Shaping a nanobody against a Ner DNA-binding protein

The target is a Ner winged helix-turn-helix DNA-binding domain-containing protein: MMNGKEVISADWHRIDIVAALHKRGMTMRGLSEDAGLKPDTLKNALARSYPKGERIIAGALNVDPASIWPSRYMRKAS

The starting binder is a nanobody (VHH): ELQLVESGGGLVQAGGSLTVSCAASGRIENFRLVGWSRQAPGKERELVAGINSDGIINYADTVKGRFTISRDNAKNTLYLQMNSLKPEDTAMYYCAAIRPNSRPELELYWGQGTQVTVSG

Structure prediction before any mutation:
């Protein structure tokens, strides 16, 4: 059974994440507020590991967070 | 090619403690993320704890406050101290590491795992 190495996709660029939300009629600030956070809090997920924020963003885009940030989850998206 | 070898798994009663170790064949402190994942039967593999290249540590909500990740860079060894173990923590525990490659893709490395079984 081979284990040890796999090549997977790079993380999405933050511009592409924001654009994906905009195409769905959402904004980072609006999504942050809708989740009960301060308007500028959710954007921290774009800069650094922030699992709660990552789940909120990925949920809004209807994808697994590992699809957006493979480098942060150490697994293939499901 | 980086090799990761886990050890220290075993059977432990609920409420008990256990430390698992991961020996790396080379330096891992510059990897984007190094850490522990686990897979229980019938479930997806999930990140348990990780240390990023900035030294920031993150834990899964289900283990926060009970598990502690650490590393010894001189020995190229990563540790996971597990306290207050629950039957739900039963899983194969994998050491893992991830870094970018030259074609903006990622290289994900993992070992063969060490079984942790928590009986109630």
């Amino acid at each position: 059974m081979m284990n040890g190495k796999e090549v997977i996709s790079a993380d999405w660029h933050r511009i592409d994440i924001v654009a994906a939300l905009h195409k769905r009629g959402m904004t980072m600030r609006g999504l942050s507020e809708d989740a009960g956070l301060k308007p500028d809090t959710l954007k921290n997920a774009l800069a650094r590991s922030y699992p709660k924020g990552e789940r909120i963003i990925a949920g809004a885009l209807n994808v697994d967070p590992a699809s957006i940030w493979p480098s942060r989850y150490m697994r293939k998206a499901s | 090619e980086l090799q990761l070898v886990e050890s220290g798994g075993g059977l432990v009663q609920a409420g008990g403690s256990l430390t698992v170790s991961c020996a790396a064949s080379g330096r891992i402190e510059n990897f984007r993320l190094v850490g522990w994942s686990r897979q229980a039967p019938g479930k997806e593999r999930e990140l348990v704890a990780g240390i990023n290249s900035d030294g920031i540590i993150n834990y899964a909500d289900t283990v926060k406050g009970r598990f502690t990740i650490s590393r010894d860079n001189a020995k190229n060894t990563l540790y996971l101290q597990m306290n207050s173990l629950k039957p739900e923590d039963t899983a194969m525990y994998y050491c893992a590491a991830i870094r970018p490659n030259s074609r903006p893709e990622l290289e994900l490395y993992w070992g063969q795992g060490t079984q942790v079984t928590v009986s109630g």

Residues are numbered sequentially along each chain, not by an antibody scheme. All structures and outcomes are computed, with each effect judged by how a structure prediction model scores the interface and nothing measured in the lab.

The site combines a strand near the target's N terminus with a patch running from Pro70 to Met74. At the end of the binder's CDR3 loop, Leu106, Leu108 and framework Trp110 form backbone hydrogen bonds with target Ile8, Glu6 and Gly4, respectively. Binder Glu1 and Glu107 form salt bridges with target Lys5, while nonpolar binder side chains gather around target Met74. Elsewhere, binder Asn58 meets target Ser49, and binder Asp61 pairs with target Arg55.

Each round makes substitutions in the baseline, the best design so far, and is compared with it.

Round 1. What does R32S+I98L+L106Y do to the starting design?

Result: Predicted binding is reduced, and the baseline stays. All three original residues touch target Ser71, and binder Leu106 also lies against target Ile8, Ser9, Ala10 and Pro70. That cluster may be disturbed, but the variant cannot be placed reliably enough to tell.

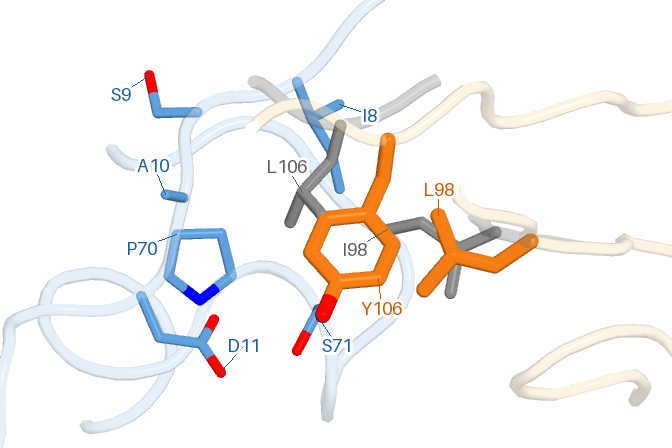
L106Y and I98L are shown with old side chains in gray, new ones in orange, and target residues, including Ile8, Pro70 and Ser71, in blue. In every panel, a dashed line is a polar contact in that particular model; the discussion ignores those that don't recur across predictions.

Round 2. How does I56R+E105L+L106Y fare?

Result: The set is predicted to be deleterious and is dropped. Binder Ile56 has no lasting target contact, whereas Glu105 and Leu106 lie along the target strand. The new pose is uncertain, so the contacts cannot identify a cause.

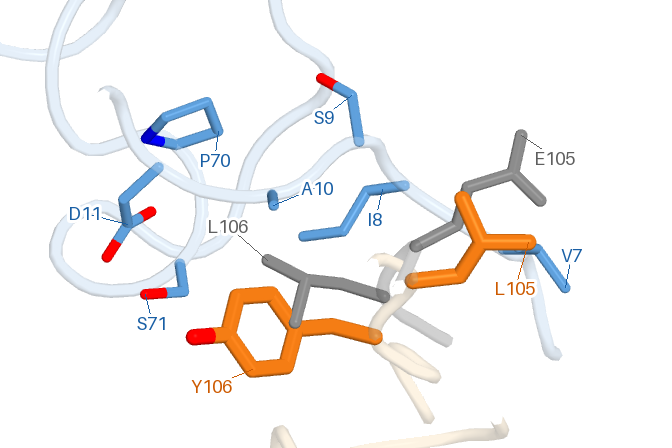
L106Y and E105L appear beside target Val7 to Asp11, Pro70 and Ser71.

Round 3. What follows from I98V+P104I+Y109N, all in CDR3?

Result: This variant is expected to be a weaker binder and is not kept. In the baseline, Ile98 rests on target Ser71, Pro104 grazes target Ala10, and Tyr109 lies against target Lys5. Smaller side chains at 98 and 109 may give up packing, though no dependable pose confirms it.

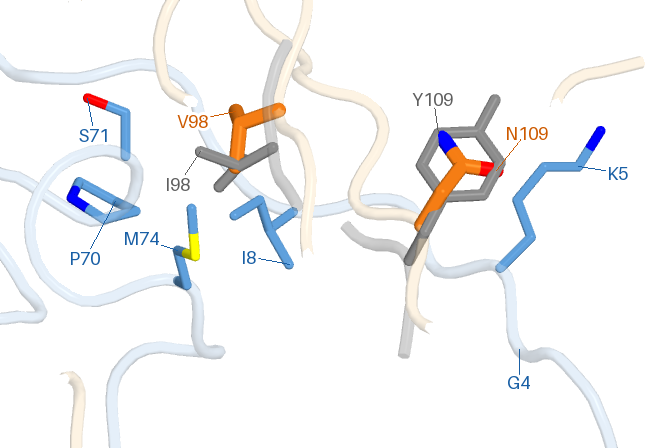
I98V and Y109N are drawn with target residues including Lys5, Ser71 and Met74.

Round 4. What is the effect of L33E+G35F+E107L?

Result: Predicted binding is greatly reduced, so the baseline stands. The substitutions bring charge and bulk to CDR1 positions near target Met74 and remove an acid that pairs with target Lys5. Any of these could matter, and the variant's own contacts are unresolved.

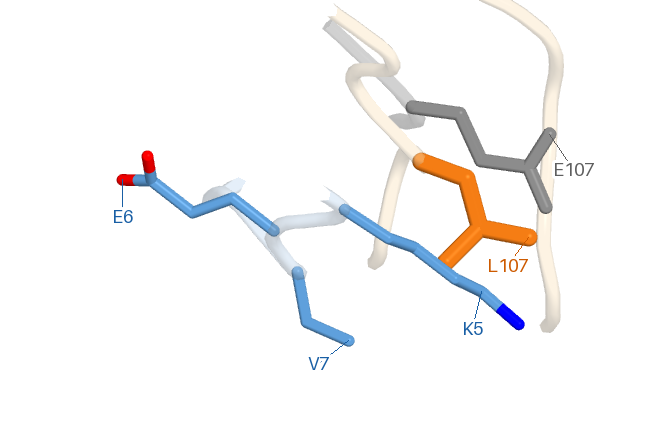
E107L is shown with target Lys5, Glu6 and Val7.

Round 5. How does F31Y+L33K+N58D compare?

Result: Predicted binding is improved, and this becomes the baseline. In CDR1, Lys33 keeps leucine's contact with target Met74 and adds a hydrogen bond to the backbone of target Arg72. Binder Tyr31, like the phenylalanine before it, has no steady contact, and Asp58 only brushes target Ser49, losing asparagine's hydrogen bond. Target Met74 gains contact with binder Ile98 and loses it with binder Leu47. Lysine's nonpolar stem and polar tip plausibly explain the gain, but that substitution is not isolated.

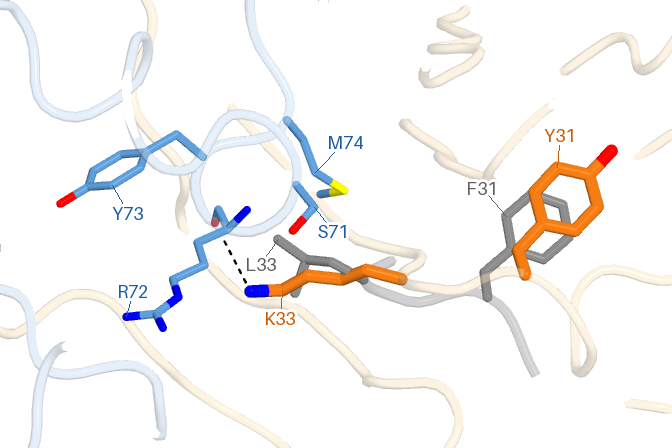
L33K and F31Y appear with target Ser71 to Met74.

Round 6. What happens with I98V+E105F+Y109S?

Result: The variant is far inferior by the score and is discarded. The replaced residues meet target Ser71 and Met74, Val7, and Lys5, respectively. As in round 3, shrinking binder residues 98 and 109 may cost packing, but the model finds no trustworthy placement.

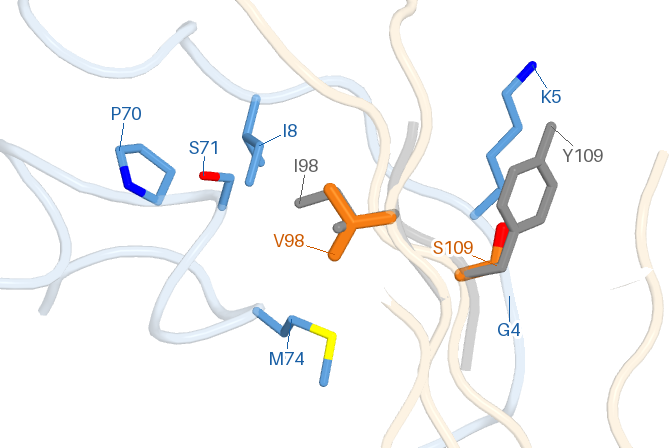
I98V and Y109S are overlaid on the baseline pose near target Lys5, Ser71 and Met74.

Round 7. What does G35H do alone?

Result: It is predicted to be strongly deleterious, and glycine stays. Binder Gly35 only just reaches target Met74, and with histidine there the complex has no clear pose. A ring probably crowds either that methionine or the nanobody's own neighboring side chains.

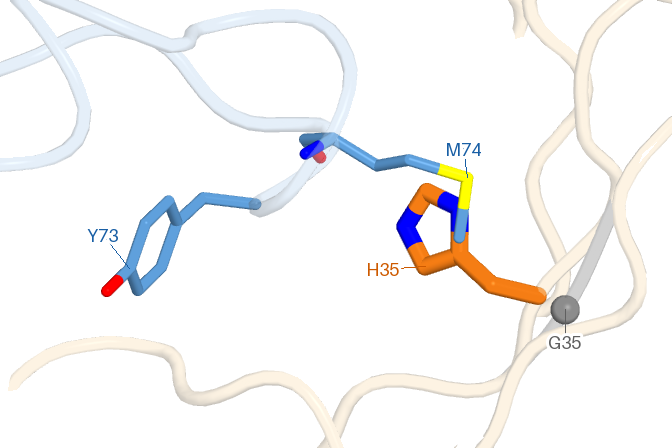
G35H is overlaid on the baseline pose beside target Tyr73 and Met74.

Round 8. How does the design respond to K33F+D58Q+N101F?

Result: Predicted binding is sharply reduced, and the baseline holds. Phenylalanine at binder position 33 cannot make lysine's hydrogen bond to target Arg72. Binder Asp58 and Asn101 only skim target Ser49 and Val7, making K33F a reasonable suspect, although the new contacts are unknown.

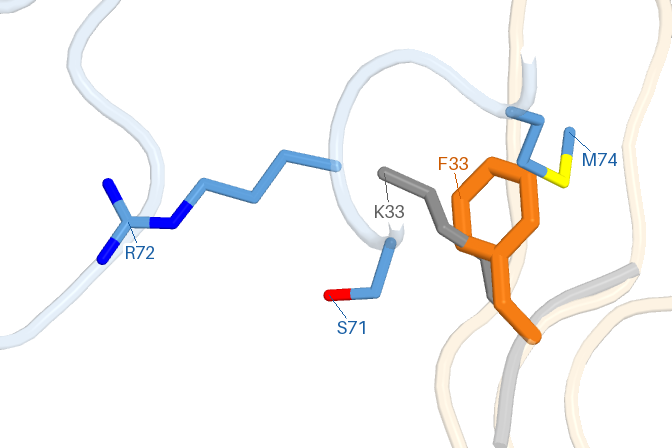
K33F is overlaid on the baseline pose with target Ser71, Arg72 and Met74.

Round 9. What comes of P104M+E107R+L108R?

Result: A much weaker binder is expected, and the set is dropped. Binder Pro104 has little contact to lose, but Glu107 pairs with target Lys5 and Leu108 lies against target Met74. Arginines could repel the lysine and put charge into nonpolar packing, an inference with no reliable pose behind it.

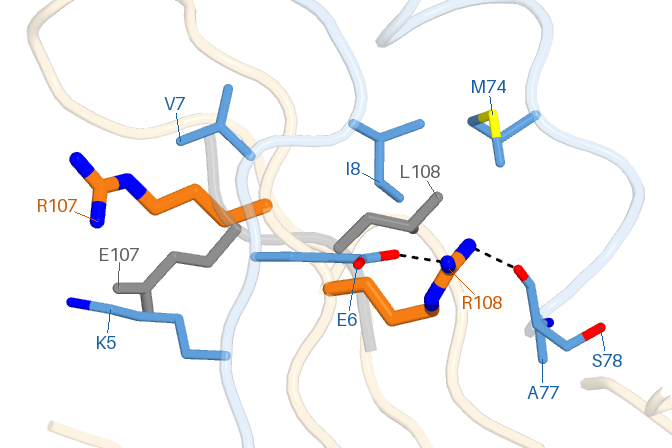
L108R and E107R are drawn with target residues including Lys5, Glu6 and Met74.

Round 10. What does E105D change?

Result: Predicted binding is unchanged, and the baseline keeps glutamate. Both acids rest against target Val7, so a shorter side chain with the same charge seems to matter little.

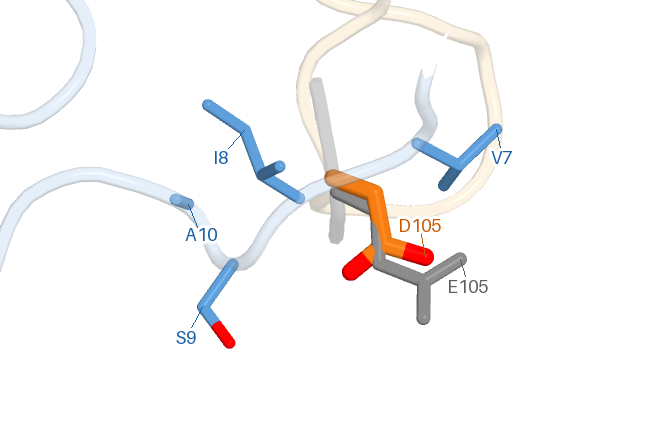
E105D appears beside target Val7 to Ala10.

Round 11. Where does K33L+P104Y+E105L leave the design?

Result: It is inferior by the score and is not adopted. Binder Leu33 still touches target Met74, as binder Leu47 does again, but the hydrogen bond to target Arg72 is gone. Binder Tyr104 gains a backbone hydrogen bond with target Ala10, and Leu105 stays on target Val7. Losing the lysine may outweigh any gain along the strand.

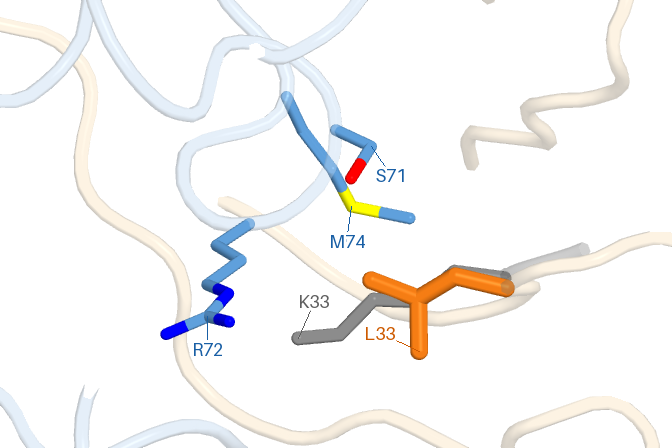
K33L is shown with target Ser71, Arg72 and Met74.

Round 12. How does I98L fare by itself?

Result: It is predicted to be neutral, so isoleucine stays. Binder Leu98 keeps target Ser71 and trades target Met74 for Ile8. Meanwhile binder Leu47 picks up target Met74, and binder Leu106 loses target Pro70. The rearranged packing appears to balance out.

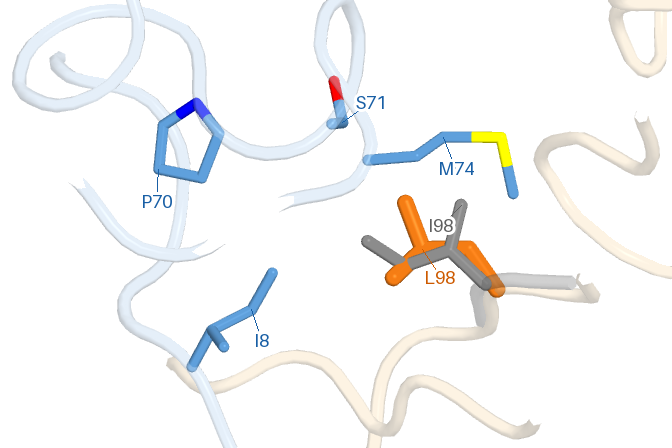
I98L is drawn among target Ile8, Pro70, Ser71 and Met74.

Round 13. What does E105L do by itself?

Result: The substitution is predicted to be beneficial and joins the baseline. Leucine contacts target Val7 as glutamate does, but a nonpolar side chain probably suits valine better than either acid. A salt bridge also appears between binder Arg32 and target Asp11. This suggests that the losses in rounds 2 and 11 come from the accompanying substitutions.

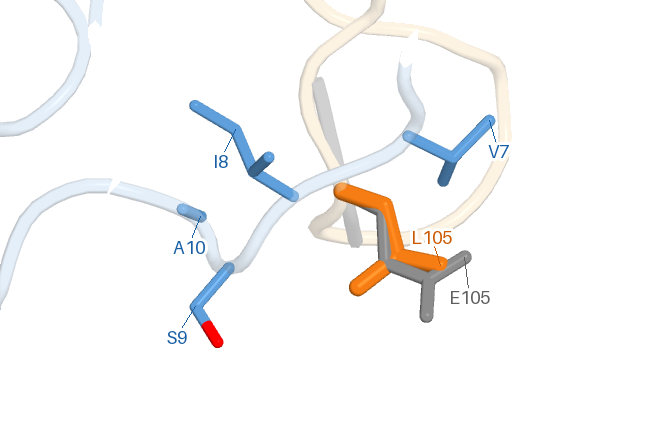
E105L is shown alongside target Val7 to Ala10.

Round 14. What is the effect of N52Y+N101I+P104D?

Result: The variant is superior by the score and becomes the baseline. Marginal contacts turn into definite ones: CDR2 Tyr52 lies against target Ser49, CDR3 Ile101 joins Leu105 on target Val7, and binder Asp104 forms a backbone hydrogen bond with target Ala10. Binder Gln112 reaches target Met1, while the salt bridge to target Asp11 lapses. Tyrosine at 104 makes the same backbone bond, so removing proline, which is rigid and lacks an amide hydrogen, may be what permits it. The credit cannot be divided among the three.

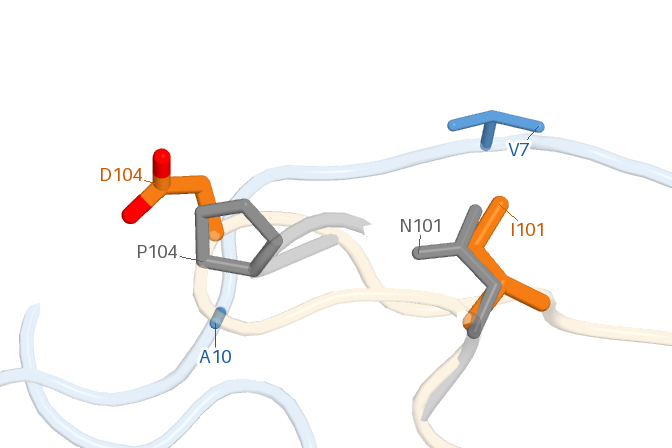
P104D and N101I appear with target Val7 and Ala10.

Round 15. How does R32E+D104V+L106Y compare?

Result: Predicted binding is reduced, leaving the baseline in place. Binder residue 32 is peripheral before and after, and Val104 retains the backbone bond to target Ala10. Binder Tyr106 keeps its backbone bond too, but loses packing with target Ile8, Ser9 and Pro70, suggesting that the ring fits less well than leucine. The salt bridge from binder Glu1 to target Lys5 also disappears.

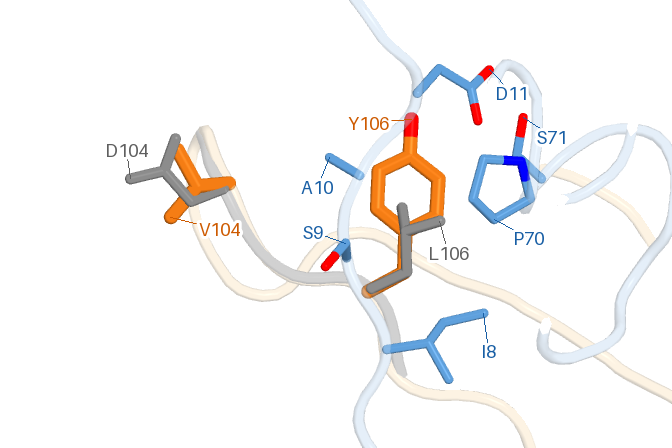
L106Y and D104V are drawn with target Ile8 to Asp11, Pro70 and Ser71.

Round 16. What follows from K33L+D58N+L106Y?

Result: This is expected to be a far weaker binder and is set aside. Binder Leu33 touches target Ser71 and Met74 but gives up the hydrogen bond to target Arg72. In the current baseline Asp58 hydrogen-bonds to target Ser49, whereas asparagine merely touches it. Binder Tyr106 loses target Ser9 and Pro70. New framework contacts with target Met1, Asn3 and Met74 apparently do not compensate.

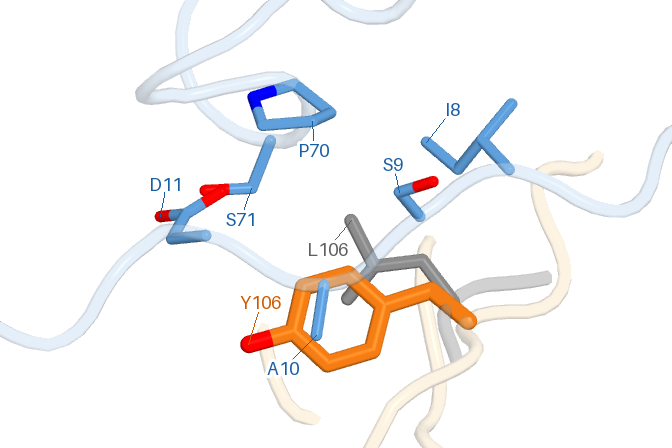
L106Y is shown near target Ile8 to Asp11, Pro70 and Ser71.

Round 17. What happens with R32E+I98L+L106Y?

Result: The combination is predicted to be deleterious and is not kept. Binder Glu32 has no lasting contact, Leu98 again shifts from target Met74 to Ile8, and Tyr106 sheds the same packing as in round 15. Binder Lys33 moves its hydrogen bond from target Arg72 to Ser71, and binder Tyr52 leaves target Ser49, although framework Glu44 and Leu47 gain target Arg75 and Met74. Since I98L alone is neutral in an earlier baseline and binder Arg32 is peripheral, L106Y is the likeliest cause.

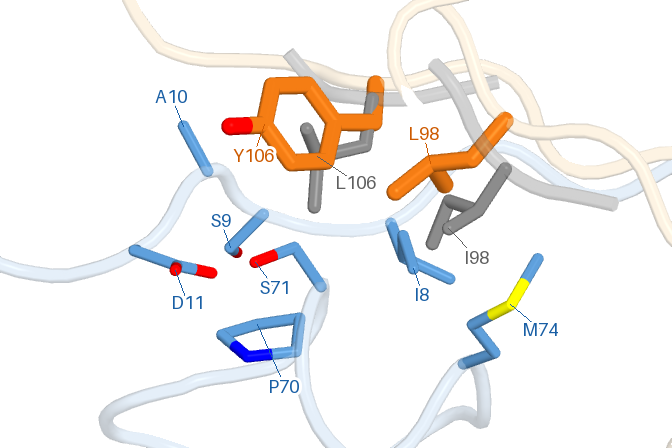
L106Y and I98L appear with target residues including Ile8, Pro70, Ser71 and Met74.

Round 18. What does G35K+D58E+L105K do?

Result: Predicted binding is greatly reduced, and the baseline is retained. The set puts a long side chain at binder position 35, lengthens the acid that bonds to target Ser49, and swaps the leucine on target Val7 for a charged residue. No pose is convincing, but round 7 makes crowding at 35 plausible.

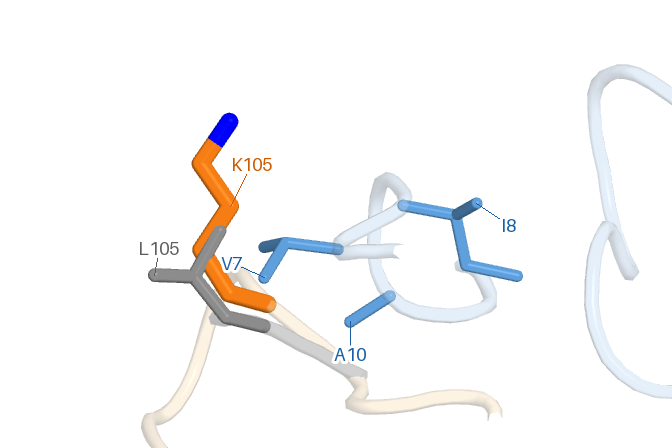
L105K is drawn with target Val7, Ile8 and Ala10.

The best design overall comes from round 14 and carries F31Y+L33K+N52Y+N58D+N101I+P104D+E105L. It is expected to be a much stronger binder than the starting design, and its interface is modelled with confidence.

Its sequence is: ELQLVESGGGLVQAGGSLTVSCAASGRIENYRKVGWSRQAPGKERELVAGIYSDGIIDYADTVKGRFTISRDNAKNTLYLQMNSLKPEDTAMYYCAAIRPISRDLLELYWGQGTQVTVSG

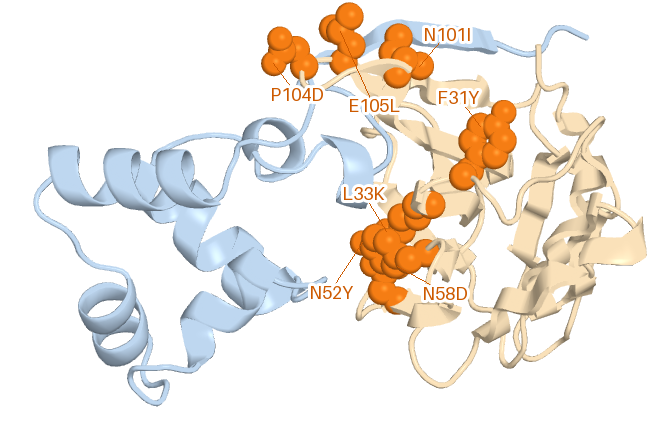
The whole final complex is shown with the target in pale blue, the binder in pale orange, and side chains that differ from the start as orange spheres.

Against this target, the predictions favor a binder whose residues 104, 106, 108 and 110 pair backbone to backbone with target Ala10, Ile8, Glu6 and Gly4. At binder position 104, aspartate, valine and tyrosine all make that bond, while proline does not. Target Val7 is best served by aliphatic partners: binder Leu105, the only substitution predicted to help alone, and possibly Ile101. Leucine is favored at binder position 106, where it spans the target strand and Pro70 and Ser71.

Around target Met74, the favored binder has nonpolar Ala96, Leu108 and isoleucine or leucine at 98, glycine at 35, and a lysine at 33 that reaches the target's Arg72 backbone. It offers acidic Glu1 and Glu107 and aromatic Tyr109 and Trp110 to target Lys5, Tyr52 and Asp58 to target Ser49, and Asp61 to target Arg55.

The predictions argue most directly against bulk at binder position 35. On the evidence of combined substitutions only, they also disfavor tyrosine at 106, replacing Lys33, losing the acid at 107, arginine at 108, and shrinking 98 and 109 together.